Designing a minibinder against a bacterial RidA family protein

The target is a bacterial protein of the RidA family, and its sequence, possibly just one domain, is: MARKGRSIHVDGVQHGAPIPFGARVGNMIFSSGILGADPATGKVPEDLESQCEFAFANMKTMVENAGGDISGIGKITVYMKDRSQRDAVNKPWLEMFPDEDDRPARHAIEYDAFPPGVLVQLEMICVVE

The starting design is a 63-residue minibinder: QKYLSESEIALIAAISPRDMWDDYLAEAEAKAGRPLSEKEKRELWAEFQEYFADFIRELRERR

Predicted starting complex, target first:
Amino acid sequence: MARKGRSIHVDGVQHGAPIPFGARVGNMIFSSGILGADPATGKVPEDLESQCEFAFANMKTMVENAGGDISGIGKITVYMKDRSQRDAVNKPWLEMFPDEDDRPARHAIEYDAFPPGVLVQLEMICVVE
Amino acid sequence: QKYLSESEIALIAAISPRDMWDDYLAEAEAKAGRPLSEKEKRELWAEFQEYFADFIRELRERR
């Protein structure tokens, strides 16, 4: 991704809002909303477990493209249609952050303004060394 | 630019649907002259998913 200012874009792609994919300010990366879409097709699967798996993989891709890595993620905000199902987040979370002494902060928030079929969205803040 | 990497396309897939869906829904509601019901939105979402998958496929075909 080419970056001329703080905004992280993909050149040649337009989307409806005047919002970047994320921002890098100094050694900090801030993401926009990251959905659990299958990167091969762009489709959001119906089940929460697959959405969570894709969302974490997509978050890793975002961080790496912006010049960071998952070891620098300090906070993950998890937006969920039904927060009572937040245990579904734990499988990719524990796979990505297996050391209980080396995990980001995490907060799950119930959120009802998703497109139909979207059950989970991530946002993260990452520090780059 | 001529080519997008697989990781760049994955980012578009992960982030762009939310904003593109807002426009897709707004256009459908404008054509209907009214807000859509929740049932109609779910049906439109299925249509949008095919539309967006075609958009992603076209991005890959430019490579």
């Amino acid at each position: 991704m080419a970056r001329k200012g703080r905004s992280i874009h993909v050149d040649g792609v337009q989307h409806g809002a005047p919002i970047p994919f994320g921002a890098r300010v100094g050694n900090m990366i801030f993401s926009s909303g990251i959905l659990g879409a299958d990167p091969a097709t762009g489709k959001v699967p119906e089940d929460l477990e697959s959405q969570c798996e894709f969302a974490f993989a997509n978050m890793k891709t975002m961080v790496e493209n912006a010049g960071g890595d998952i070891s620098g993620i300090g906070k993950i905000t998890v937006y969920m249609k039904d927060r009572s199902q937040r245990d579904a987040v734990n499988k990719p979370w524990l796979e990505m952050f297996p050391d209980e002494d080396d995990r980001p902060a995490r907060h799950a928030i119930e959120y009802d303004a998703f497109p139909p079929g979207v059950l989970v969205q991530l946002e993260m803040i990452c520090v780059v060394e | 630019q001529k080519y997008l990497s697989e990781s760049e396309i994955a980012l578009i897939a992960a982030i762009s649907p939310r904003d593109m869906w807002d426009d897709y829904l707004a256009e459908a509601e404008a054509k209907a002259g009214r807000p859509l019901s929740e049932k109609e939105k779910r049906e439109l979402w299925a249509e949008f998913q095919e539309y967006f998958a075609d958009f992603i496929r076209e991005l890959r075909e430019r490579r």

The site is built mostly from target loops. Val10, Val13 and Phe21 offer a nonpolar surface, together with Met62 on a helix that also carries Thr61 and Asn65. Other target loops present His15, Leu35, the stretch from Pro39 to Val44, and Pro115 and Pro116. The binder meets them mainly through two helices.

Every structure and binding effect described here is computed rather than measured. Each step makes substitutions in the parent, meaning the best design so far, and is compared with it.

Step 1. Is it true, as my colleague thinks, that D19F+F55Y binds the target more poorly than the parent? Prediction: No, it binds more strongly. In the binder's first helix, Asp19 touches only target Ala17, whereas Phe19 also reaches target His15 and Ile19. Tyr55, in the binder's second helix, grazes target Val13 and Gln14, and binder Leu4 leaves target Val10. The ring at position 19 may bury more surface, but neither substitution is tested alone. Both are carried forward.

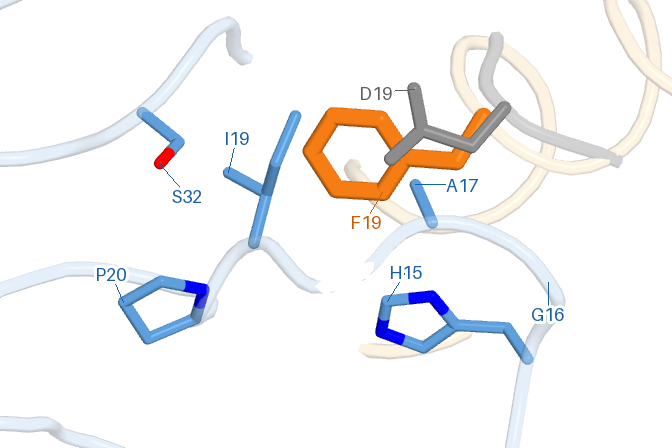
D19F, with the old side chain gray, the new one orange, and target residues including His15, Ala17 and Ile19 blue. These views use one predicted model apiece and draw its polar contacts as dashes; a bond that most other predictions lack is treated as absent in the text.

Step 2. Is I15F+F19D harmful or helpful to the complex? Prediction: Neither; roughly neutral. Binder Ile15 rests on target Phe21, and Phe15 extends to target Ser32, Gly33, Ile34 and Met62. Meanwhile, the restored binder Asp19 gives up target His15 and Ile19. A gain and a loss may cancel, or both may matter little. The parent stays.

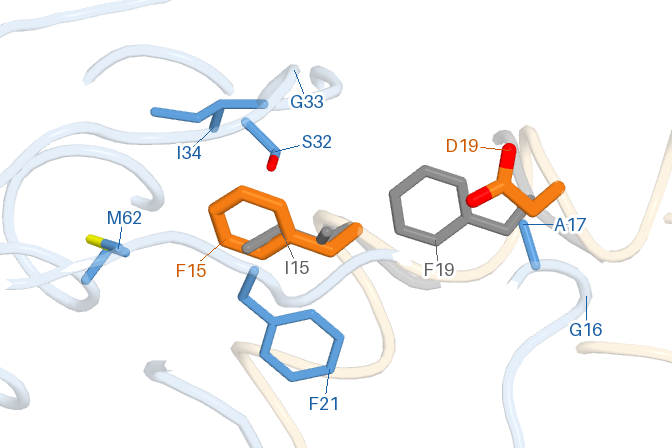
I15F+F19D beside target Gly16, Ala17, Phe21, Ile34 and Met62.

Step 3. Quick sanity check on E8Y+L11F: gain, loss, or wash? Prediction: Loss. Binder Tyr8 adds a hydrogen bond to the backbone of target Asp11, but binder Phe11 trades the leucine's contact with target Phe21 for Val10. Binder Ile12 also loses target Phe21, and binder Ser7 its hydrogen bond to target Asn65. The larger rings may unseat the helix, and both are dropped.

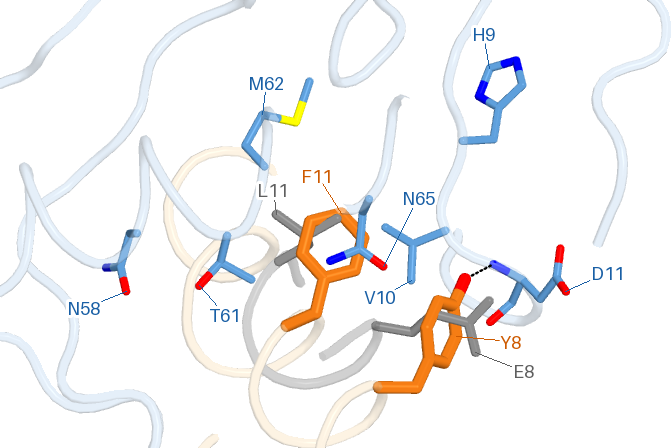
E8Y+L11F with target Val10, Asp11, Thr61, Met62 and Asn65.

Step 4. Could you tell me whether L11K+I56V is expected to keep, gain or lose binding? Prediction: Likely to lose binding. Binder Lys11 hydrogen-bonds to target Asn65 but lacks the leucine's packing against target Thr61 and Met62. Binder Val56 touches target Thr41 as the isoleucine does. A charge on a largely nonpolar patch is the likelier cause, though it is not isolated. Neither is kept.

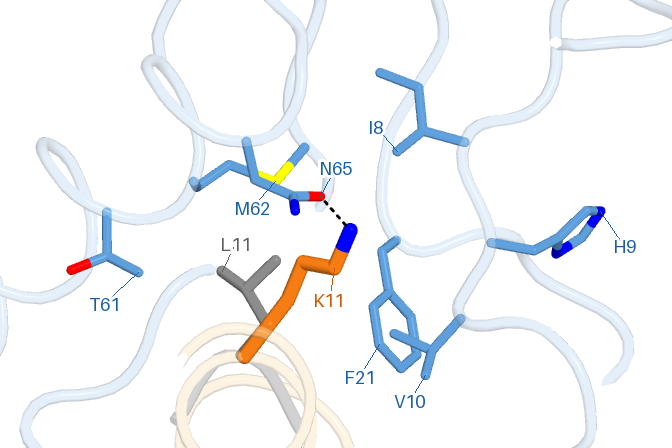
L11K among target Val10, Phe21, Thr61, Met62 and Asn65.

Step 5. Thinking about R42W+E50Q for the binder. Worth it? Prediction: Not for binding; no change expected. Binder Arg42 only brushes target Pro116, while Trp42 lies against Pro116 and Gly117. At binder position 50, a salt bridge to target Lys43 becomes a hydrogen bond. Extra packing may offset the lost charge pair, and the parent is unchanged.

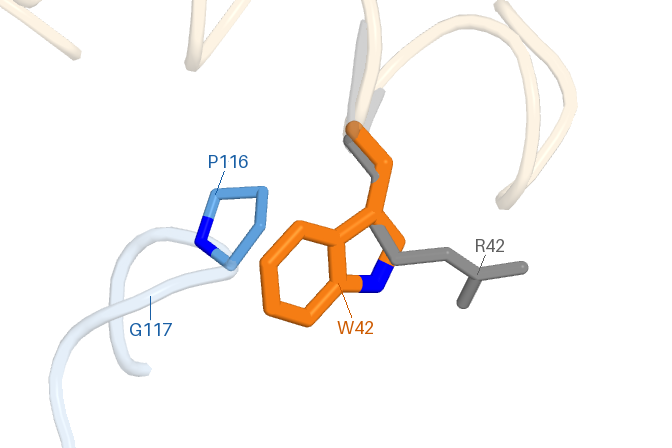
R42W next to target Pro116 and Gly117.

Step 6. Would R18Y+K41S outcompete the parent for the target? Prediction: No, plausibly it would lose. Binder Arg18 leans on target Pro115 and hydrogen-bonds to Gln121; Tyr18 touches target Leu35 and Gln121 without that bond. Binder position 41 hardly reaches the target either way, which suggests that the cost lies at position 18. Both are discarded.

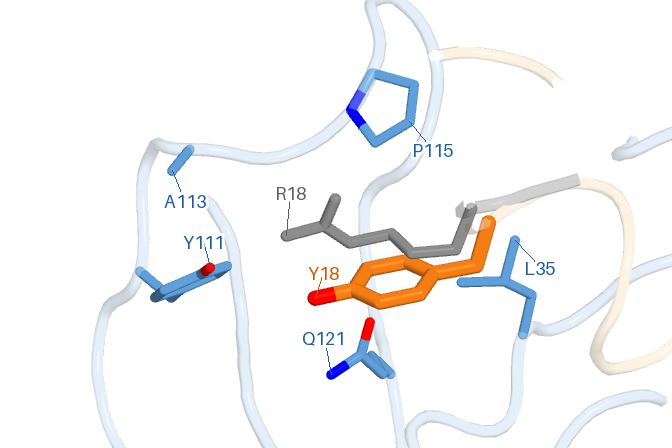
R18Y with target Leu35, Tyr111, Pro115 and Gln121.

Step 7. Is my colleague right that L11I+A53S binds more poorly than the parent? Prediction: No, it binds more strongly. Binder Ile11 meets the same target residues as the leucine. Binder Ser53 keeps the alanine's contact with target Lys43 and adds a hydrogen bond to the backbone of target Thr41. Binder Ala10 and Ile15 gain target Pro39 and Ile34 respectively, though binder Ile56 leaves Thr41. A small hydroxyl plausibly suits exposed loop backbone, but the gain belongs to the pair, and both enter the parent.

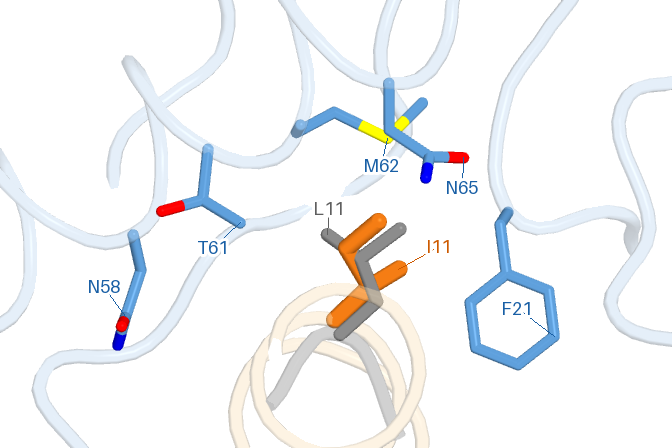
L11I against target Phe21, Asn58, Thr61, Met62 and Asn65.

Step 8. Does I11L+I12V harm or help the complex? Prediction: Neither; roughly neutral. Returning binder position 11 to leucine exchanges target Phe21 and Asn65 for Met1. Binder Val12, though shorter than isoleucine, still covers target Val10, Val13 and Phe21. This patch seems to accept similar aliphatic side chains. The parent stands.

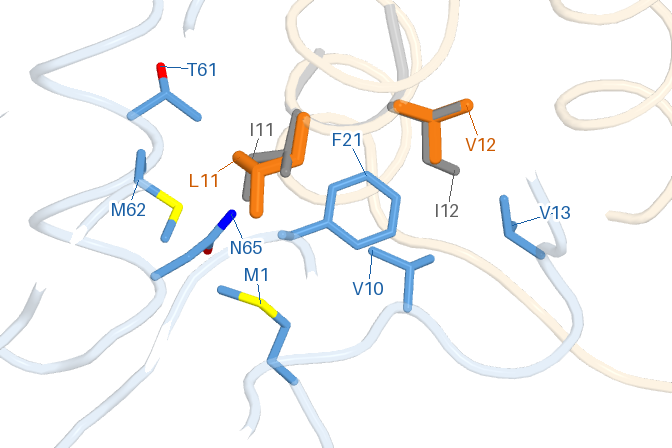
I11L+I12V with target Met1, Val10, Val13, Phe21 and Met62.

Step 9. A quick check on F19D+S53A: gain, loss, or wash? Prediction: Loss. Binder Asp19 retains target Ala17 but loses the ring's contacts with target His15 and Ile19, and binder Ala53 has no hydroxyl to offer target Thr41. Binder Ser16 also loses a hydrogen bond to target His15. Either reversal could contribute, and neither is kept.

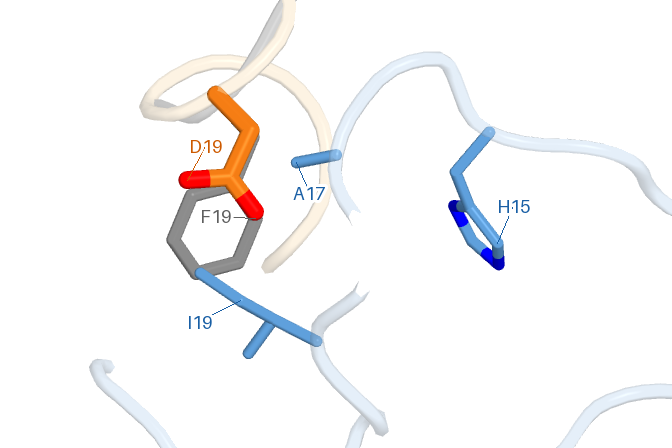
F19D beside target His15, Ala17 and Ile19.

Step 10. May I ask whether I11L+F19P+M20Y+S53A should keep, gain or lose binding? Prediction: Likely to lose binding, by a large margin. Binder position 11 keeps only target Met62, and binder positions 16 and 53 lose their hydrogen bonds. Binder Pro19 and Tyr20 both touch target His15 and Gly16, with the tyrosine also bonding to the backbone of target Gln14. Proline can strain a helix, but the cause cannot be separated from the other substitutions. All are dropped.

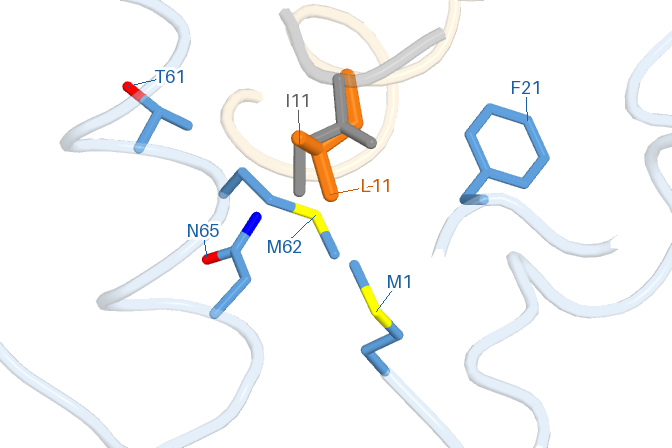
I11L with target Met1, Phe21, Thr61, Met62 and Asn65.

Step 11. Thinking about R18V+W21R. Worth it? Prediction: Probably not; binding is predicted to fall sharply. Binder position 18 moves from target Pro115 to Gly33, Leu35 and Gln121. Binder Trp21 covers target Pro115 and Pro116, whereas Arg21 loses Pro116 and hydrogen-bonds to target Gln121. Aromatic rings stack well on prolines, so removing the tryptophan may be costly, although the valine could share the blame. The parent stays.

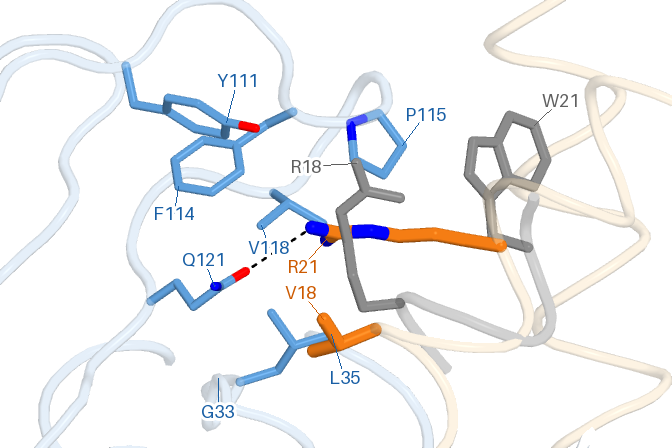
R18V+W21R among target Gly33, Leu35, Pro115 and Gln121.

Step 12. Would S7A+I12V+S16G+P17I outcompete the parent? Prediction: Yes, plausibly it would. Binder Ile17 settles onto target Leu35, which the proline only skims, and binder Val12 keeps the isoleucine's partners. Binder Ala7 and Gly16 give up hydrogen bonds to target Asn65 and His15 respectively, while binder Asp23 gains one to the backbone of target Gly16. Better nonpolar packing or a reseated helix may outweigh the lost bonds, but no substitution earns sole credit. All four are carried forward.

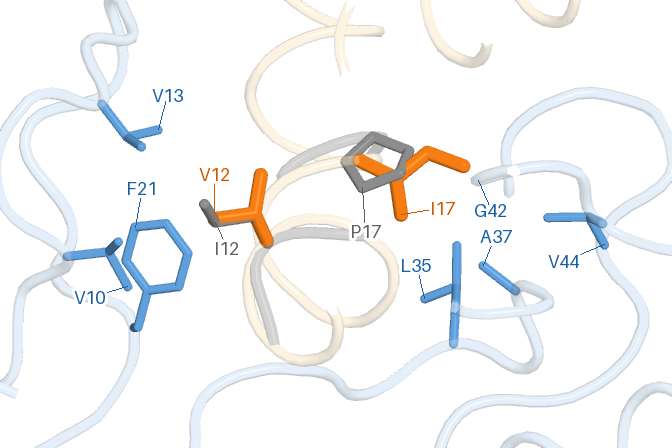
I12V+P17I with target Val10, Val13, Phe21 and Leu35.

Step 13. My colleague thinks K2R+R18L binds more poorly than the parent. Is that true? Prediction: No, binding is comparable. In the binder's opening loop, Arg2 lacks the lysine's salt bridge to target Asp11. Binder Leu18 loses the arginine's hydrogen bond to the backbone of target Ala113, but keeps target Pro115 and adds Gly33 and Leu35. That packing may compensate. Neither substitution is adopted.

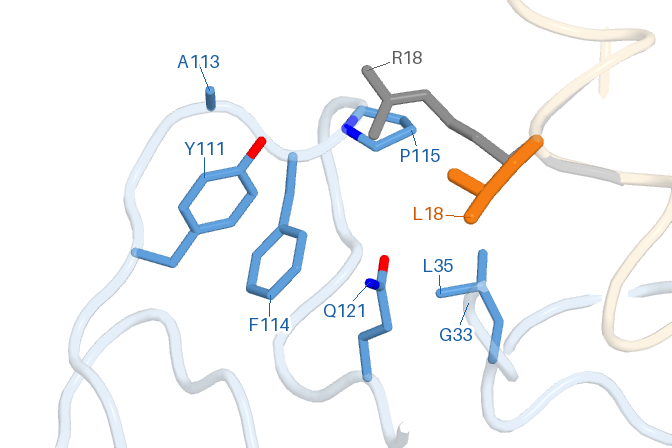
R18L beside target Gly33, Leu35, Ala113 and Pro115.

Step 14. Is I11L+R42A harmful or helpful to the complex? Prediction: Neither; roughly neutral. Binder Leu11 lets go of target Met1 and Asn65 but holds Phe21 and Met62, perhaps the more important partners. Binder position 42 scarcely meets target Pro116 as either arginine or alanine, so there seems little to lose there. The parent is retained.

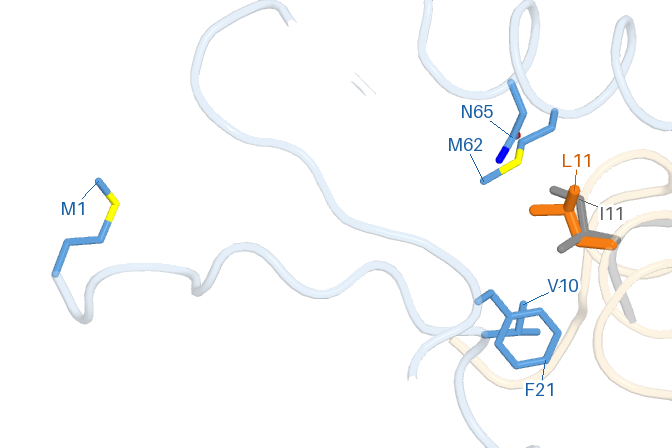
I11L near target Met1, Val10, Phe21, Met62 and Asn65.

Step 15. Quick sanity check on K2R+L4P: gain, loss, or wash? Prediction: Wash. Binder position 2 again loses its salt bridge to target Asp11, and binder Pro4 withdraws from the leucine's contact with target Val10, which binder Glu8 now takes up. The binder's opening loop appears to contribute little. Neither is kept.

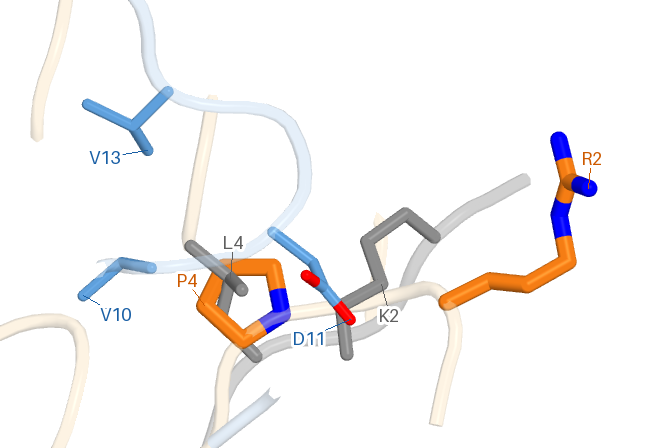
K2R+L4P with target Val10, Asp11 and Val13.

Step 16. Could you say whether A7P+E8D is expected to keep, gain or lose binding? Prediction: Likely to keep it. Binder Pro7 rests on target Asn65 as the alanine does, and proline is often tolerated near the start of a helix. Binder Asp8 turns the glutamate's glancing contacts into packing against target Val10 and a hydrogen bond to Asn65. The contacts do not explain why no gain follows. The parent stands.

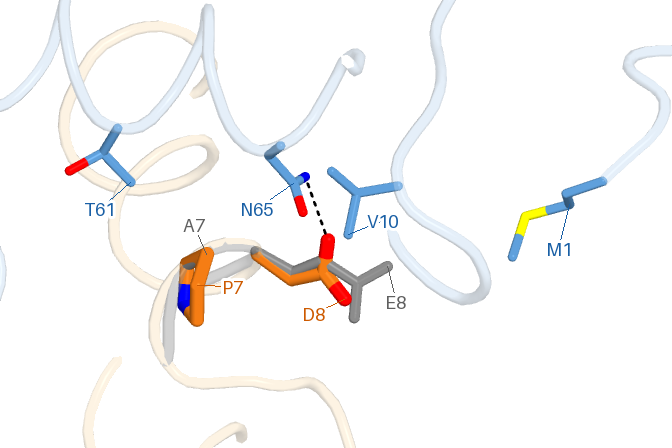
A7P+E8D beside target Met1, Val10, Thr61 and Asn65.

Step 17. Considering I15F+G16S for the binder. Worth it? Prediction: Probably not; binding is predicted to fall. Binder Phe15 keeps the isoleucine's partners and adds target Ser31, Ser32 and Gly33, while binder Ser16 makes only faint contact. However, binder Asp23 loses its bond to target Gly16, and binder Ala7 and Ile56 leave target Asn65 and Thr41. The combined bulk may shift the binder, although Phe15 is tolerated in different company in step 2. Both are dropped.

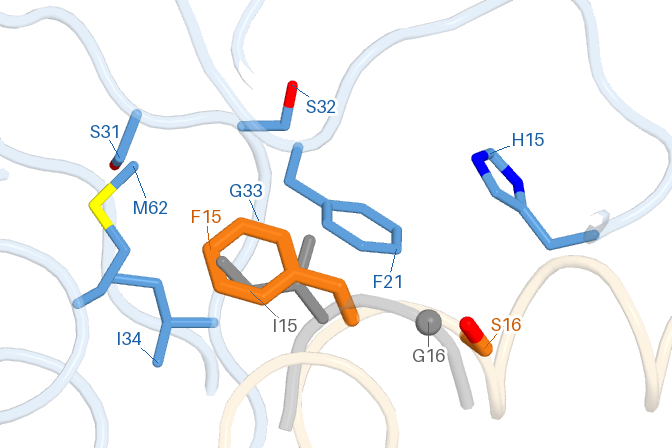
I15F+G16S among target His15, Phe21, Ser32, Ile34 and Met62.

Step 18. Would I9L+F19P outcompete the parent? Prediction: Plausibly not; they look evenly matched. Binder position 9 goes from grazing target Pro39 to no lasting contact. Binder Phe19 here spans target His15, Ile19, Pro20 and Phe21, and Pro19 retains only His15. Binder Ile15 and Arg60 pick up packing on target Ser32 and Ala40, but the contacts do not clearly explain the tolerance. The parent stays.

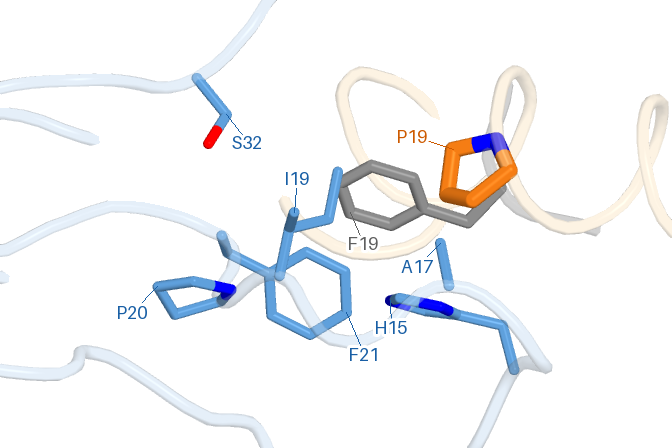
F19P with target His15, Ile19, Pro20 and Phe21.

Step 19. Is it true, as my colleague suspects, that I11L+F19P binds more poorly than the parent? Prediction: No, binding is comparable. Binder Leu11 exchanges target Met1 for Thr61, and binder Pro19 again touches only target His15. Both substitutions also appear in step 10, so that large loss may stem from M20Y, S53A or the different parent. Neither is adopted.

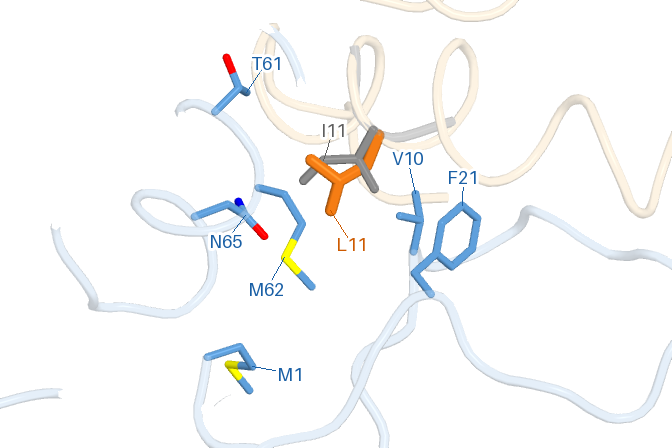
I11L against target Met1, Phe21, Thr61, Met62 and Asn65.

The best design overall comes from step 12 and carries S7A+L11I+I12V+S16G+P17I+D19F+A53S+F55Y. Its interface is modelled with confidence, and it is predicted to bind far better than the start.

Its sequence is: QKYLSEAEIAIVAAIGIRFMWDDYLAEAEAKAGRPLSEKEKRELWAEFQEYFSDYIRELRERR

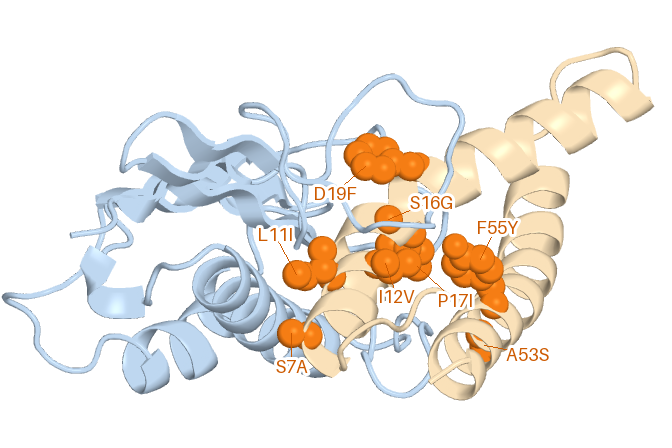
The whole final complex, with the target pale blue, the binder pale orange, and side chains that differ from the start as orange spheres.

What does this target want from a binder? On the first helix, the predictions favor aliphatic side chains at binder positions 11, 12 and 15, covering the patch around target Phe21. The best design combines these with a tiny Gly16, Ile17 against target Leu35, and Phe19 against the target's His15 loop. Those residues arrive in groups, so their separate worth is uncertain, and proline serves about as well at position 19 in this design.

Elsewhere, the predictions favor binder Trp21 over target Pro115 and Pro116, an arginine or leucine at position 18 that reaches Pro115, and binder Ser53 bonding to the backbone of target Thr41. Binder Ala14, Trp45, Gln49 and Arg60 also hydrogen-bond to target backbone, though no step tests them. Binder positions 2, 4, 9 and 42 look permissive.

Judging from the combinations predicted to lose binding, the things to avoid in the binder are a charge or a large ring at position 11, added bulk at 15 and 16 together, side chains at 18 that abandon target Pro115, and the removal of Trp21 or the Ser53 hydroxyl.